A tryptophan among hydrophobic neighbors is the most distinctive residue of the site on this target, a SnoaL-like domain-containing protein from Mycobacteriaceae. The binder was an antibody Fv. All structures and outcomes here are a model's predictions, plausible but untested by experiment.

Target: MTAAVSSAGRLSREAAMAGDKDAWLALFADDAIVEDPIGPSHFDPEGRGHRGKAAIARFFDMAIAPSQLEFHFDKTYVCGDEEANVGHIVIVASGYRVVAEGVFTYRVNADGKIVALRAYWELDKAAASAQPV

Starting binder: VH: QVQLVQSGAEMKKPGASVKVSCKASGYTFTDYYIHWVRQAPGQGLEWMGWIDPYDGEANYAQKFQDWVTMTRDTSINTAYMELRLRSDDTAVYYCARTIDNIFLSAITDWGQGTLVTVSS VL: DIQMTQSPSFLSASVGDRVTITCRASQGIRFELAWYQQKPGKAPKLLIYAAKILARGVPSRFGGSGSGTEFTLTISSLQPEDFATYYCQQDKSSYYTFGPGTKVEIK

Co-folded model of the target and the binder:
Amino acid sequence: MTAAVSSAGRLSREAAMAGDKDAWLALFADDAIVEDPIGPSHFDPEGRGHRGKAAIARFFDMAIAPSQLEFHFDKTYVCGDEEANVGHIVIVASGYRVVAEGVFTYRVNADGKIVALRAYWELDKAAASAQPV
Amino acid sequence: QVQLVQSGAEMKKPGASVKVSCKASGYTFTDYYIHWVRQAPGQGLEWMGWIDPYDGEANYAQKFQDWVTMTRDTSINTAYMELRLRSDDTAVYYCARTIDNIFLSAITDWGQGTLVTVSS
Amino acid sequence: DIQMTQSPSFLSASVGDRVTITCRASQGIRFELAWYQQKPGKAPKLLIYAAKILARGVPSRFGGSGSGTEFTLTISSLQPEDFATYYCQQDKSSYYTFGPGTKVEIK
């Protein structure tokens, strides 16, 4: 039997890799937060996260939709309604290949909807990995 | 190929307004921020702000906050910068696009520039 | 605002020379620095982003280094097409500031 958070995380990654915005958004609770990465970044200058379906949809359009993604997780820990994945994501966008190494977490509510997607990776290390493709 | 094509040169008096256009092609217009940068004759580059064409949200450098307006028209893939001119606003005004990548925010593509001359 | 300075303001060099340009930020900007080349009457051209990554199509004689508050652009062997003005630019938190520029002229 697969934990609800593991199913939500897998479907999130599959929908993101497929560029399927509707399928991806359907996985989130209405008041969910996405922090990817946690802290200030170019699409989140104040580092407060993308809260609510409208903000999360905009994040998809600006960061996920223009990207080709590969998820390479070495270890997974499932603790109650939370899952943490250790590994990296390969991101190809705008003519560059970038590697984001870190910890990628999901938390779900009682209905199995994602309430928090929090990605622990360092913007400067990922940017330093950039290679033209 | 990404192109940003700007409107032609303008000659204006102090107190007049100018609205410079920047027509984008070769990419999905709403996926990339548009920056405006000016350069007075013989001087360096000065960042004015950016607009997100997706929702029209603009962010201005503090110096320009009360007298520049950045807008866009997604139906014709065009960004606009409107400025109420003072005598020291003679400059070339550039629009420019960033890489739309969470990791990379460098300005990669520039318009050809629009000379705005303010003469008293 | 984060203030950017460059040194030198002007340099004269010969083809084949190694050229070094320094850029300093008034506060830490981590790696969030780009370098641009501009020739008279032309728009700026991106050379380097993220302090040290060459933009597409930029020759390998260009190099960038630094982090925090001090950054360097190096041209290892100056070519005739490299005589231009060079600007650094920070993009921390999506608010941009350009340095005042360094003009490189033929000796």

The prefixes H: and L: mark the binder's heavy and light chains, each numbered sequentially; unprefixed residues are the target's. Each variant was compared with its parent, the best design up to that point.

## Variant 1

H:Asp100Ile/H:Phe103Trp changed CDR-H3, where the aspartate grazed Phe43, Met62, Pro66 and Ser94, and the phenylalanine lay against Ile91, Val98, Trp121 and Ala126. Swapping these in left predicted binding about level, and the parent was kept. No reliable pose emerged to explain why.

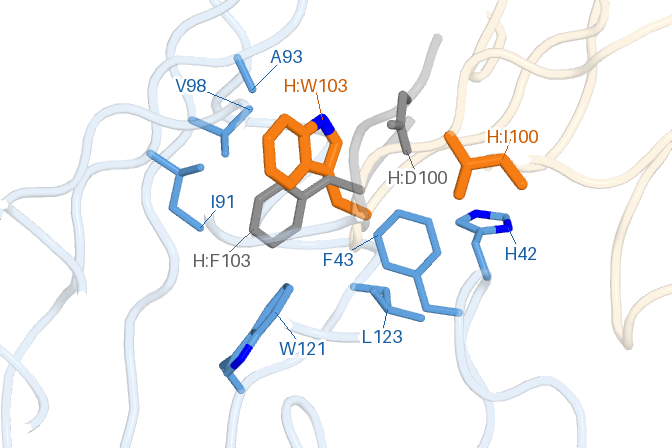
H:Asp100Ile/H:Phe103Trp near Phe43, Val98 and Trp121, with old side chains gray, new ones orange and target residues blue. In every panel, a dashed line is a polar contact in that particular model; a bond that most other predictions lack is treated as absent in the text.

## Variant 2

H:Tyr54Asp/H:Ile102Lys replaced a CDR-H2 tyrosine resting on Arg58 and a CDR-H3 isoleucine touching Phe43, Phe59 and Trp121. The pair was predicted to be unfavorable for binding. The pose was uncertain, but a charged lysine would plausibly be costly among aromatic rings.

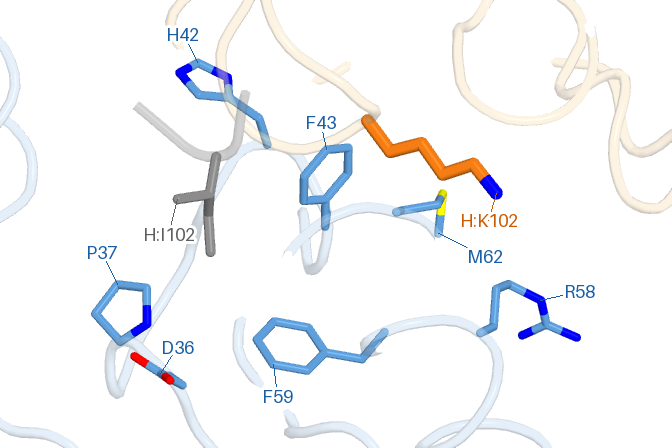
H:Ile102Lys laid onto the parent's pose, near Phe43, Phe59 and Met62.

## Variant 3

H:Tyr54Arg/H:Phe103Ile removed the rings that met Arg58 and the patch around Val98. As for binding, the model expected it to worsen. Without a dependable pose, repulsion from Arg58 and poorer filling of the patch remained only possibilities.

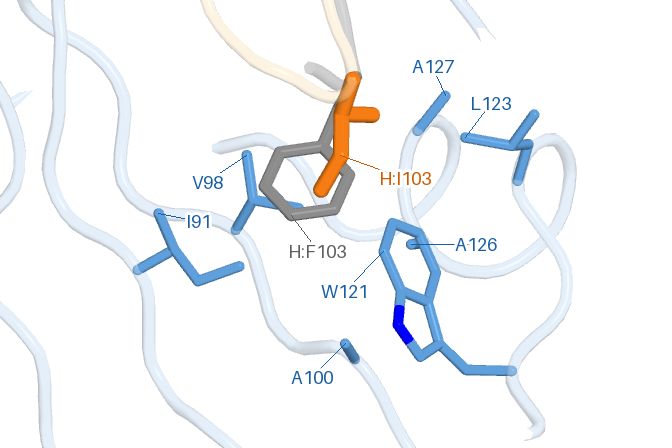
H:Phe103Ile near Ile91, Val98 and Trp121.

## Variant 4

H:Asp31Asn/H:Asp100Glu altered a CDR-H1 aspartate that skimmed Asp61 and the CDR-H3 aspartate loosely adjoining Phe43 and Met62. It seemed from the model that this variant bound more strongly, and it became the parent. H:Asn31 settled against Met62, while H:Glu100 still made only glancing contacts. Removing a negative charge near Asp61 may have helped, though neither mutation was tested alone.

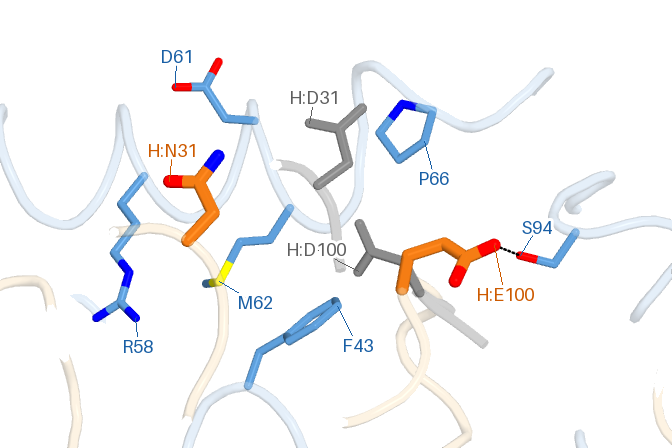
H:Asp31Asn/H:Asp100Glu near Phe43, Asp61 and Met62.

## Variant 5

H:Thr98Val/H:Ile102Gln changed a CDR-H3 threonine with no lasting target contact and the isoleucine now touching Phe43, Ala63 and Trp121. In this variant the predicted association was about as strong as in the parent, which stayed. H:Val98 remained clear of the target, H:Gln102 kept only Trp121, and H:Phe103 lost Ala126. The contacts did not explain why these losses were tolerated.

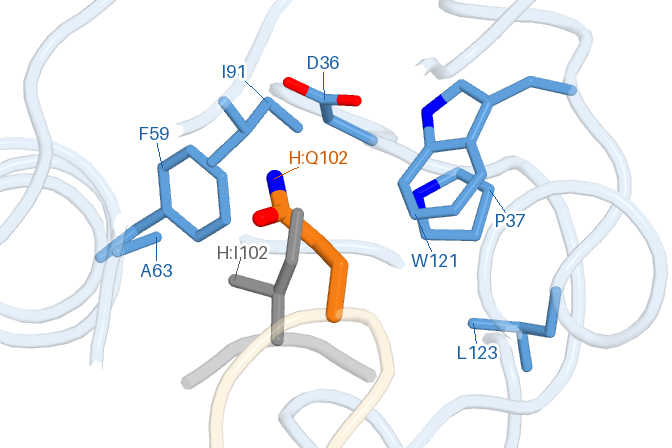
H:Ile102Gln near Ala63, Trp121 and Leu123.

## Variant 6

H:Asn101Glu/L:Phe31Leu replaced a CDR-H3 asparagine brushing His42, Phe43, Ala93 and Ser94, and a CDR-L1 ring lying on Leu123, Asp124 and Ala127. With these mutations, computed affinity stayed about where it was, and neither was kept. H:Glu101 hydrogen-bonded to Ser94, L:Leu31 met Asp124 and Ala128, and L:Arg30 formed a salt bridge with Asp124. However, H:Ile102 lost Trp121 and H:Phe103 lost Ala126, so polar gains may have offset hydrophobic losses.

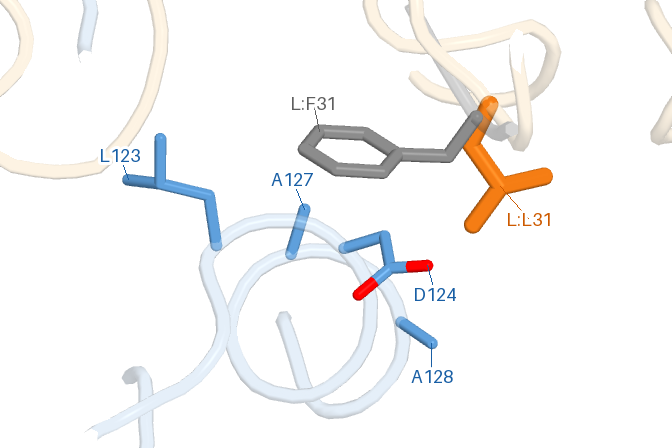
L:Phe31Leu near Leu123, Asp124, Ala127 and Ala128.

## Variant 7

H:Ile99Leu/L:Leu54Ile exchanged isomers at a CDR-H3 position without steady target contact and a CDR-L2 position whose backbone hydrogen-bonded to Tyr96. Swapping them in gave predicted binding much like that of the parent, which was retained. H:Leu99 stayed out of contact and L:Ile54 kept the bond, probably because a main-chain interaction depends little on side-chain branching.

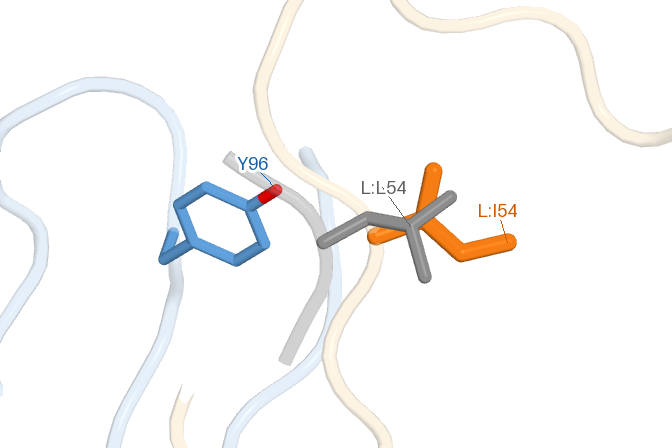
L:Leu54Ile beside Tyr96.

## Variant 8

H:Tyr54Phe/H:Asn101Asp removed the hydroxyl from the ring on Arg58 and charged the residue lightly touching Ser94. The pair was predicted to be highly favorable for binding, and this variant became the parent.

The pose shifted. H:Phe54 spread across helical Ala54, Ala55 and Arg58, whose methyl and methylene groups suit a nonpolar ring, and H:Asp101 hydrogen-bonded to Ser94. H:Asn31 gained contact with Arg58 and a hydrogen bond to Asp61, and H:Glu100 closed against Met62. Meanwhile H:Ile102 left Ala63, and H:Phe103 left Ile91 and Trp121. The benefit probably arose from this reseating as a whole, since a Ser94 bond had brought no net gain in variant 6.

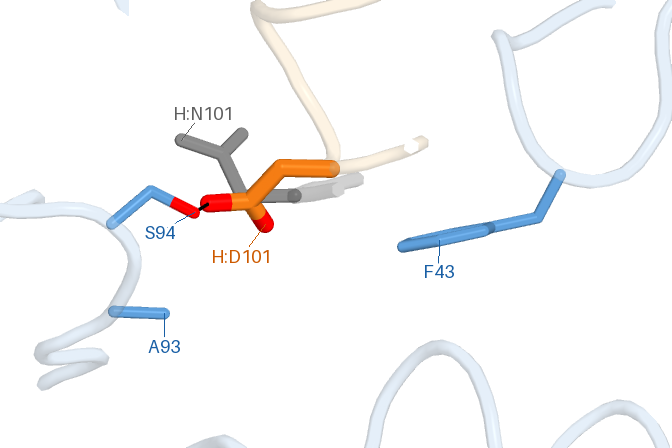
H:Asn101Asp near Phe43, Ala93 and Ser94.

## Variant 9

H:Leu104Phe/L:Phe31Tyr enlarged a CDR-H3 leucine that grazed His42 and Ser94, and added a hydroxyl to the ring now against Tyr96, Ala127 and Ala130. As for this pair, the binder was predicted to bind worse. H:Phe104 took over those target residues, leaving L:Tyr31 on Ala128. H:Phe103 regained Ile91 and Trp121, but the contact of H:Glu100 with Met62 and the hydrogen bond of L:Glu32 to His42 disappeared. The rings may have competed for one surface.

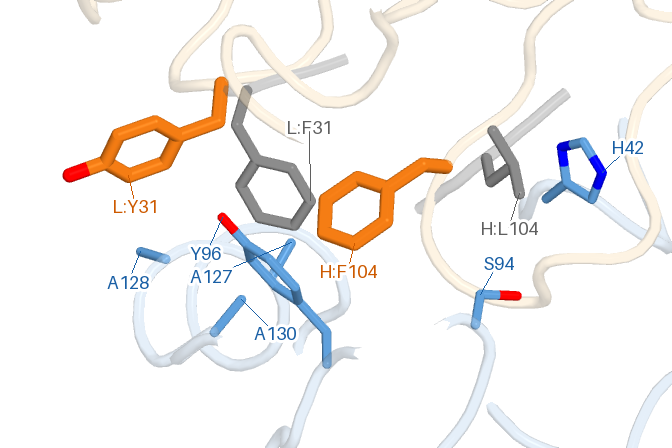
H:Leu104Phe/L:Phe31Tyr near Tyr96, Ala127, Ala128 and Ala130.

## Variant 10

H:Asp101Ser/L:Arg30Gly shortened the partner of Ser94 and removed a CDR-L1 side chain that lay along Ala127 and formed a salt bridge with Asp124. This variant seemed, in the model, to bind less strongly than the parent. H:Ser101 merely brushed Phe43, L:Gly30 made no lasting contact, and H:Asn31 lost its bond to Asp61. Losing these polar links probably outweighed renewed contacts with Ala63 and Trp121.

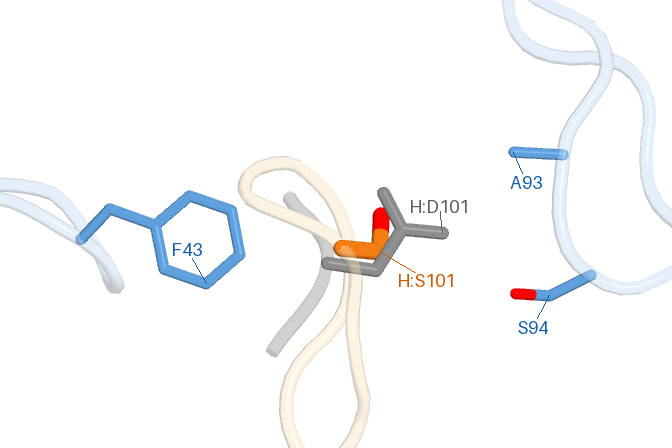
H:Asp101Ser near Phe43, Ala93 and Ser94.

## Variant 11

H:Ile99Asn/H:Ser105Pro changed the noncontacting CDR-H3 isoleucine and a serine in the same loop that rested on His42. In this variant the predicted association was far weaker than in the parent. H:Asn99 stayed off the target and H:Pro105 still met His42, but H:Asp101 lost Ser94, and H:Phe103 traded Leu123 and Ala127 for Ile91 and Trp121. Proline's constrained backbone, or a polar residue replacing a hydrophobic support, may have reshaped the loop.

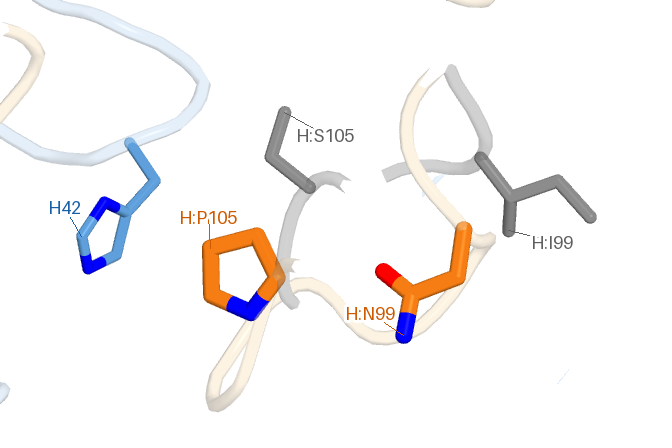
H:Ile99Asn/H:Ser105Pro near His42.

## Variant 12

H:Phe103Val/L:Phe31Tyr altered the ring contacting Val98, Leu123, Ala126 and Ala127, and the ring beside Tyr96 and Ala130. With this pair, computed affinity fell sharply. H:Val103 reached Trp121 and made a backbone hydrogen bond to His42, but lost Leu123. L:Tyr31 again moved to Ala128, and H:Asn31 let go of Arg58 and Asp61. Both the smaller side chain and the added hydroxyl may have unsettled the fit.

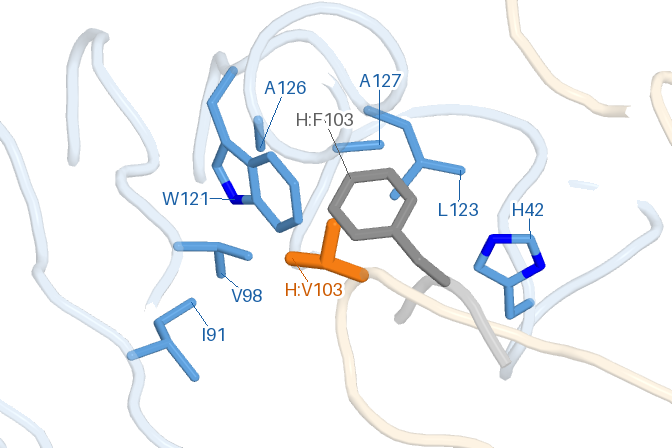
H:Phe103Val near His42, Val98, Trp121 and Leu123.

## Variant 13

H:Ile102Pro/H:Phe103Val replaced the isoleucine against Phe43, Trp121 and Leu123, along with the neighboring ring on Val98 and Leu123. Swapping these in produced a weaker predicted binder. The pose moved, taking H:Pro102 to Ala63 and Ala93, while H:Val103 touched Val98, Trp121, Ala126 and Ala127. H:Glu100 gained a backbone bond to Ser94 but lost Phe43 and Met62, and H:Asn31 lost its Asp61 bond. The smaller pair presumably filled the hydrophobic surface less well.

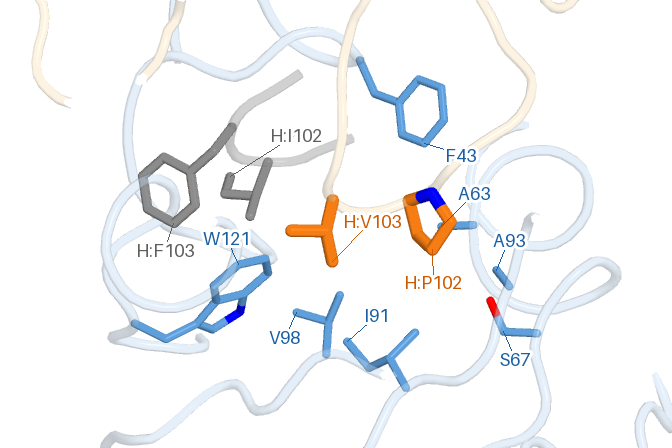
H:Ile102Pro/H:Phe103Val near Phe43, Ala63, Val98 and Trp121, with the parent laid onto the new pose.

## Variant 14

H:Tyr33Thr/H:Phe103Ser removed a CDR-H1 tyrosine that hydrogen-bonded to the His42 backbone and leaned on Pro45, together with the ring on Val98 and Leu123. The pair was predicted to be strongly unfavorable for binding. No trustworthy pose was obtained, but such short polar side chains would probably leave both surfaces poorly covered.

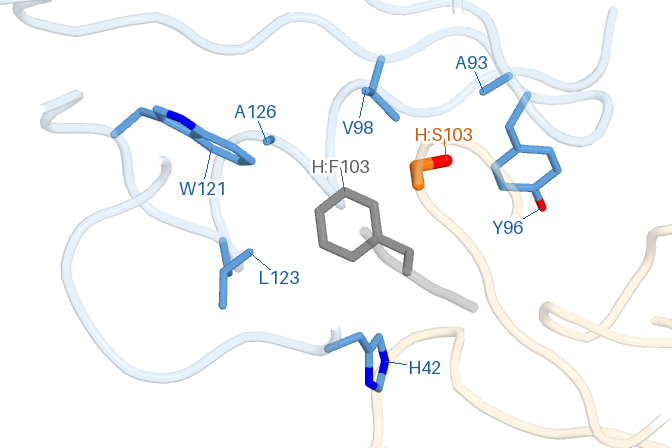
H:Phe103Ser laid onto the parent's pose, near Val98, Leu123 and Ala126.

## The resulting design

The best design was variant 8, carrying H:Asp31Asn/H:Tyr54Phe/H:Asp100Glu/H:Asn101Asp. It was predicted to bind far better than the starting antibody, although its interface was modelled with only moderate confidence.

Final binder: VH: QVQLVQSGAEMKKPGASVKVSCKASGYTFTNYYIHWVRQAPGQGLEWMGWIDPFDGEANYAQKFQDWVTMTRDTSINTAYMELRLRSDDTAVYYCARTIEDIFLSAITDWGQGTLVTVSS VL: DIQMTQSPSFLSASVGDRVTITCRASQGIRFELAWYQQKPGKAPKLLIYAAKILARGVPSRFGGSGSGTEFTLTISSLQPEDFATYYCQQDKSSYYTFGPGTKVEIK

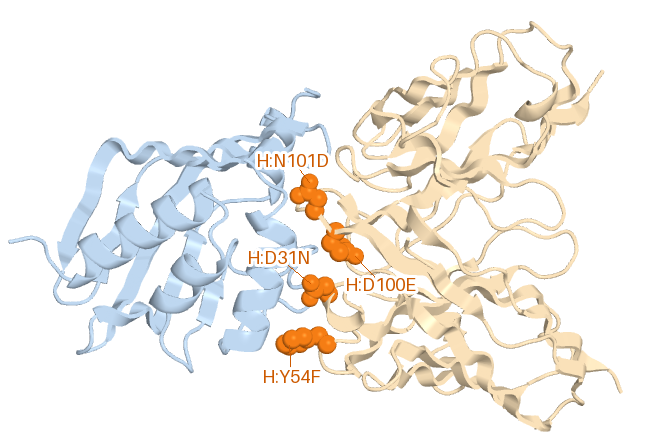
The final complex, with the target pale blue, the binder pale orange and the mutated side chains as orange spheres.

## What the target asked of a binder

Because mutations came in pairs, each positional preference remained an inference. At the center, the predictions favored H:Phe103 against Val98, Leu123, Ala126 and Ala127. Every variant with a smaller residue there fared worse, whereas the tryptophan variant held level. Beside it, H:Ile102 covered Phe43, Trp121 and Leu123, though glutamine was tolerated in an earlier parent.

Around Arg58, the predictions favored a nonpolar ring at H:54, a neutral amide at H:31 facing Asp61, and H:Glu100 reaching Phe43 and Met62. H:Asp52, never varied, supplied a salt bridge to Arg58. Elsewhere they favored H:Asp101 for Ser94, L:Arg30 for Asp124, H:Tyr33 for His42 and Pro45, and L:Phe31 for Tyr96, Ala127 and Ala130.

The changes to avoid, on these predictions, were charge at H:54, lysine or proline at H:102, tyrosine at L:31, added bulk at H:104, and asparagine at H:99 combined with proline at H:105. Regaining contact with Trp121 did not make up for losses around the rim of the site.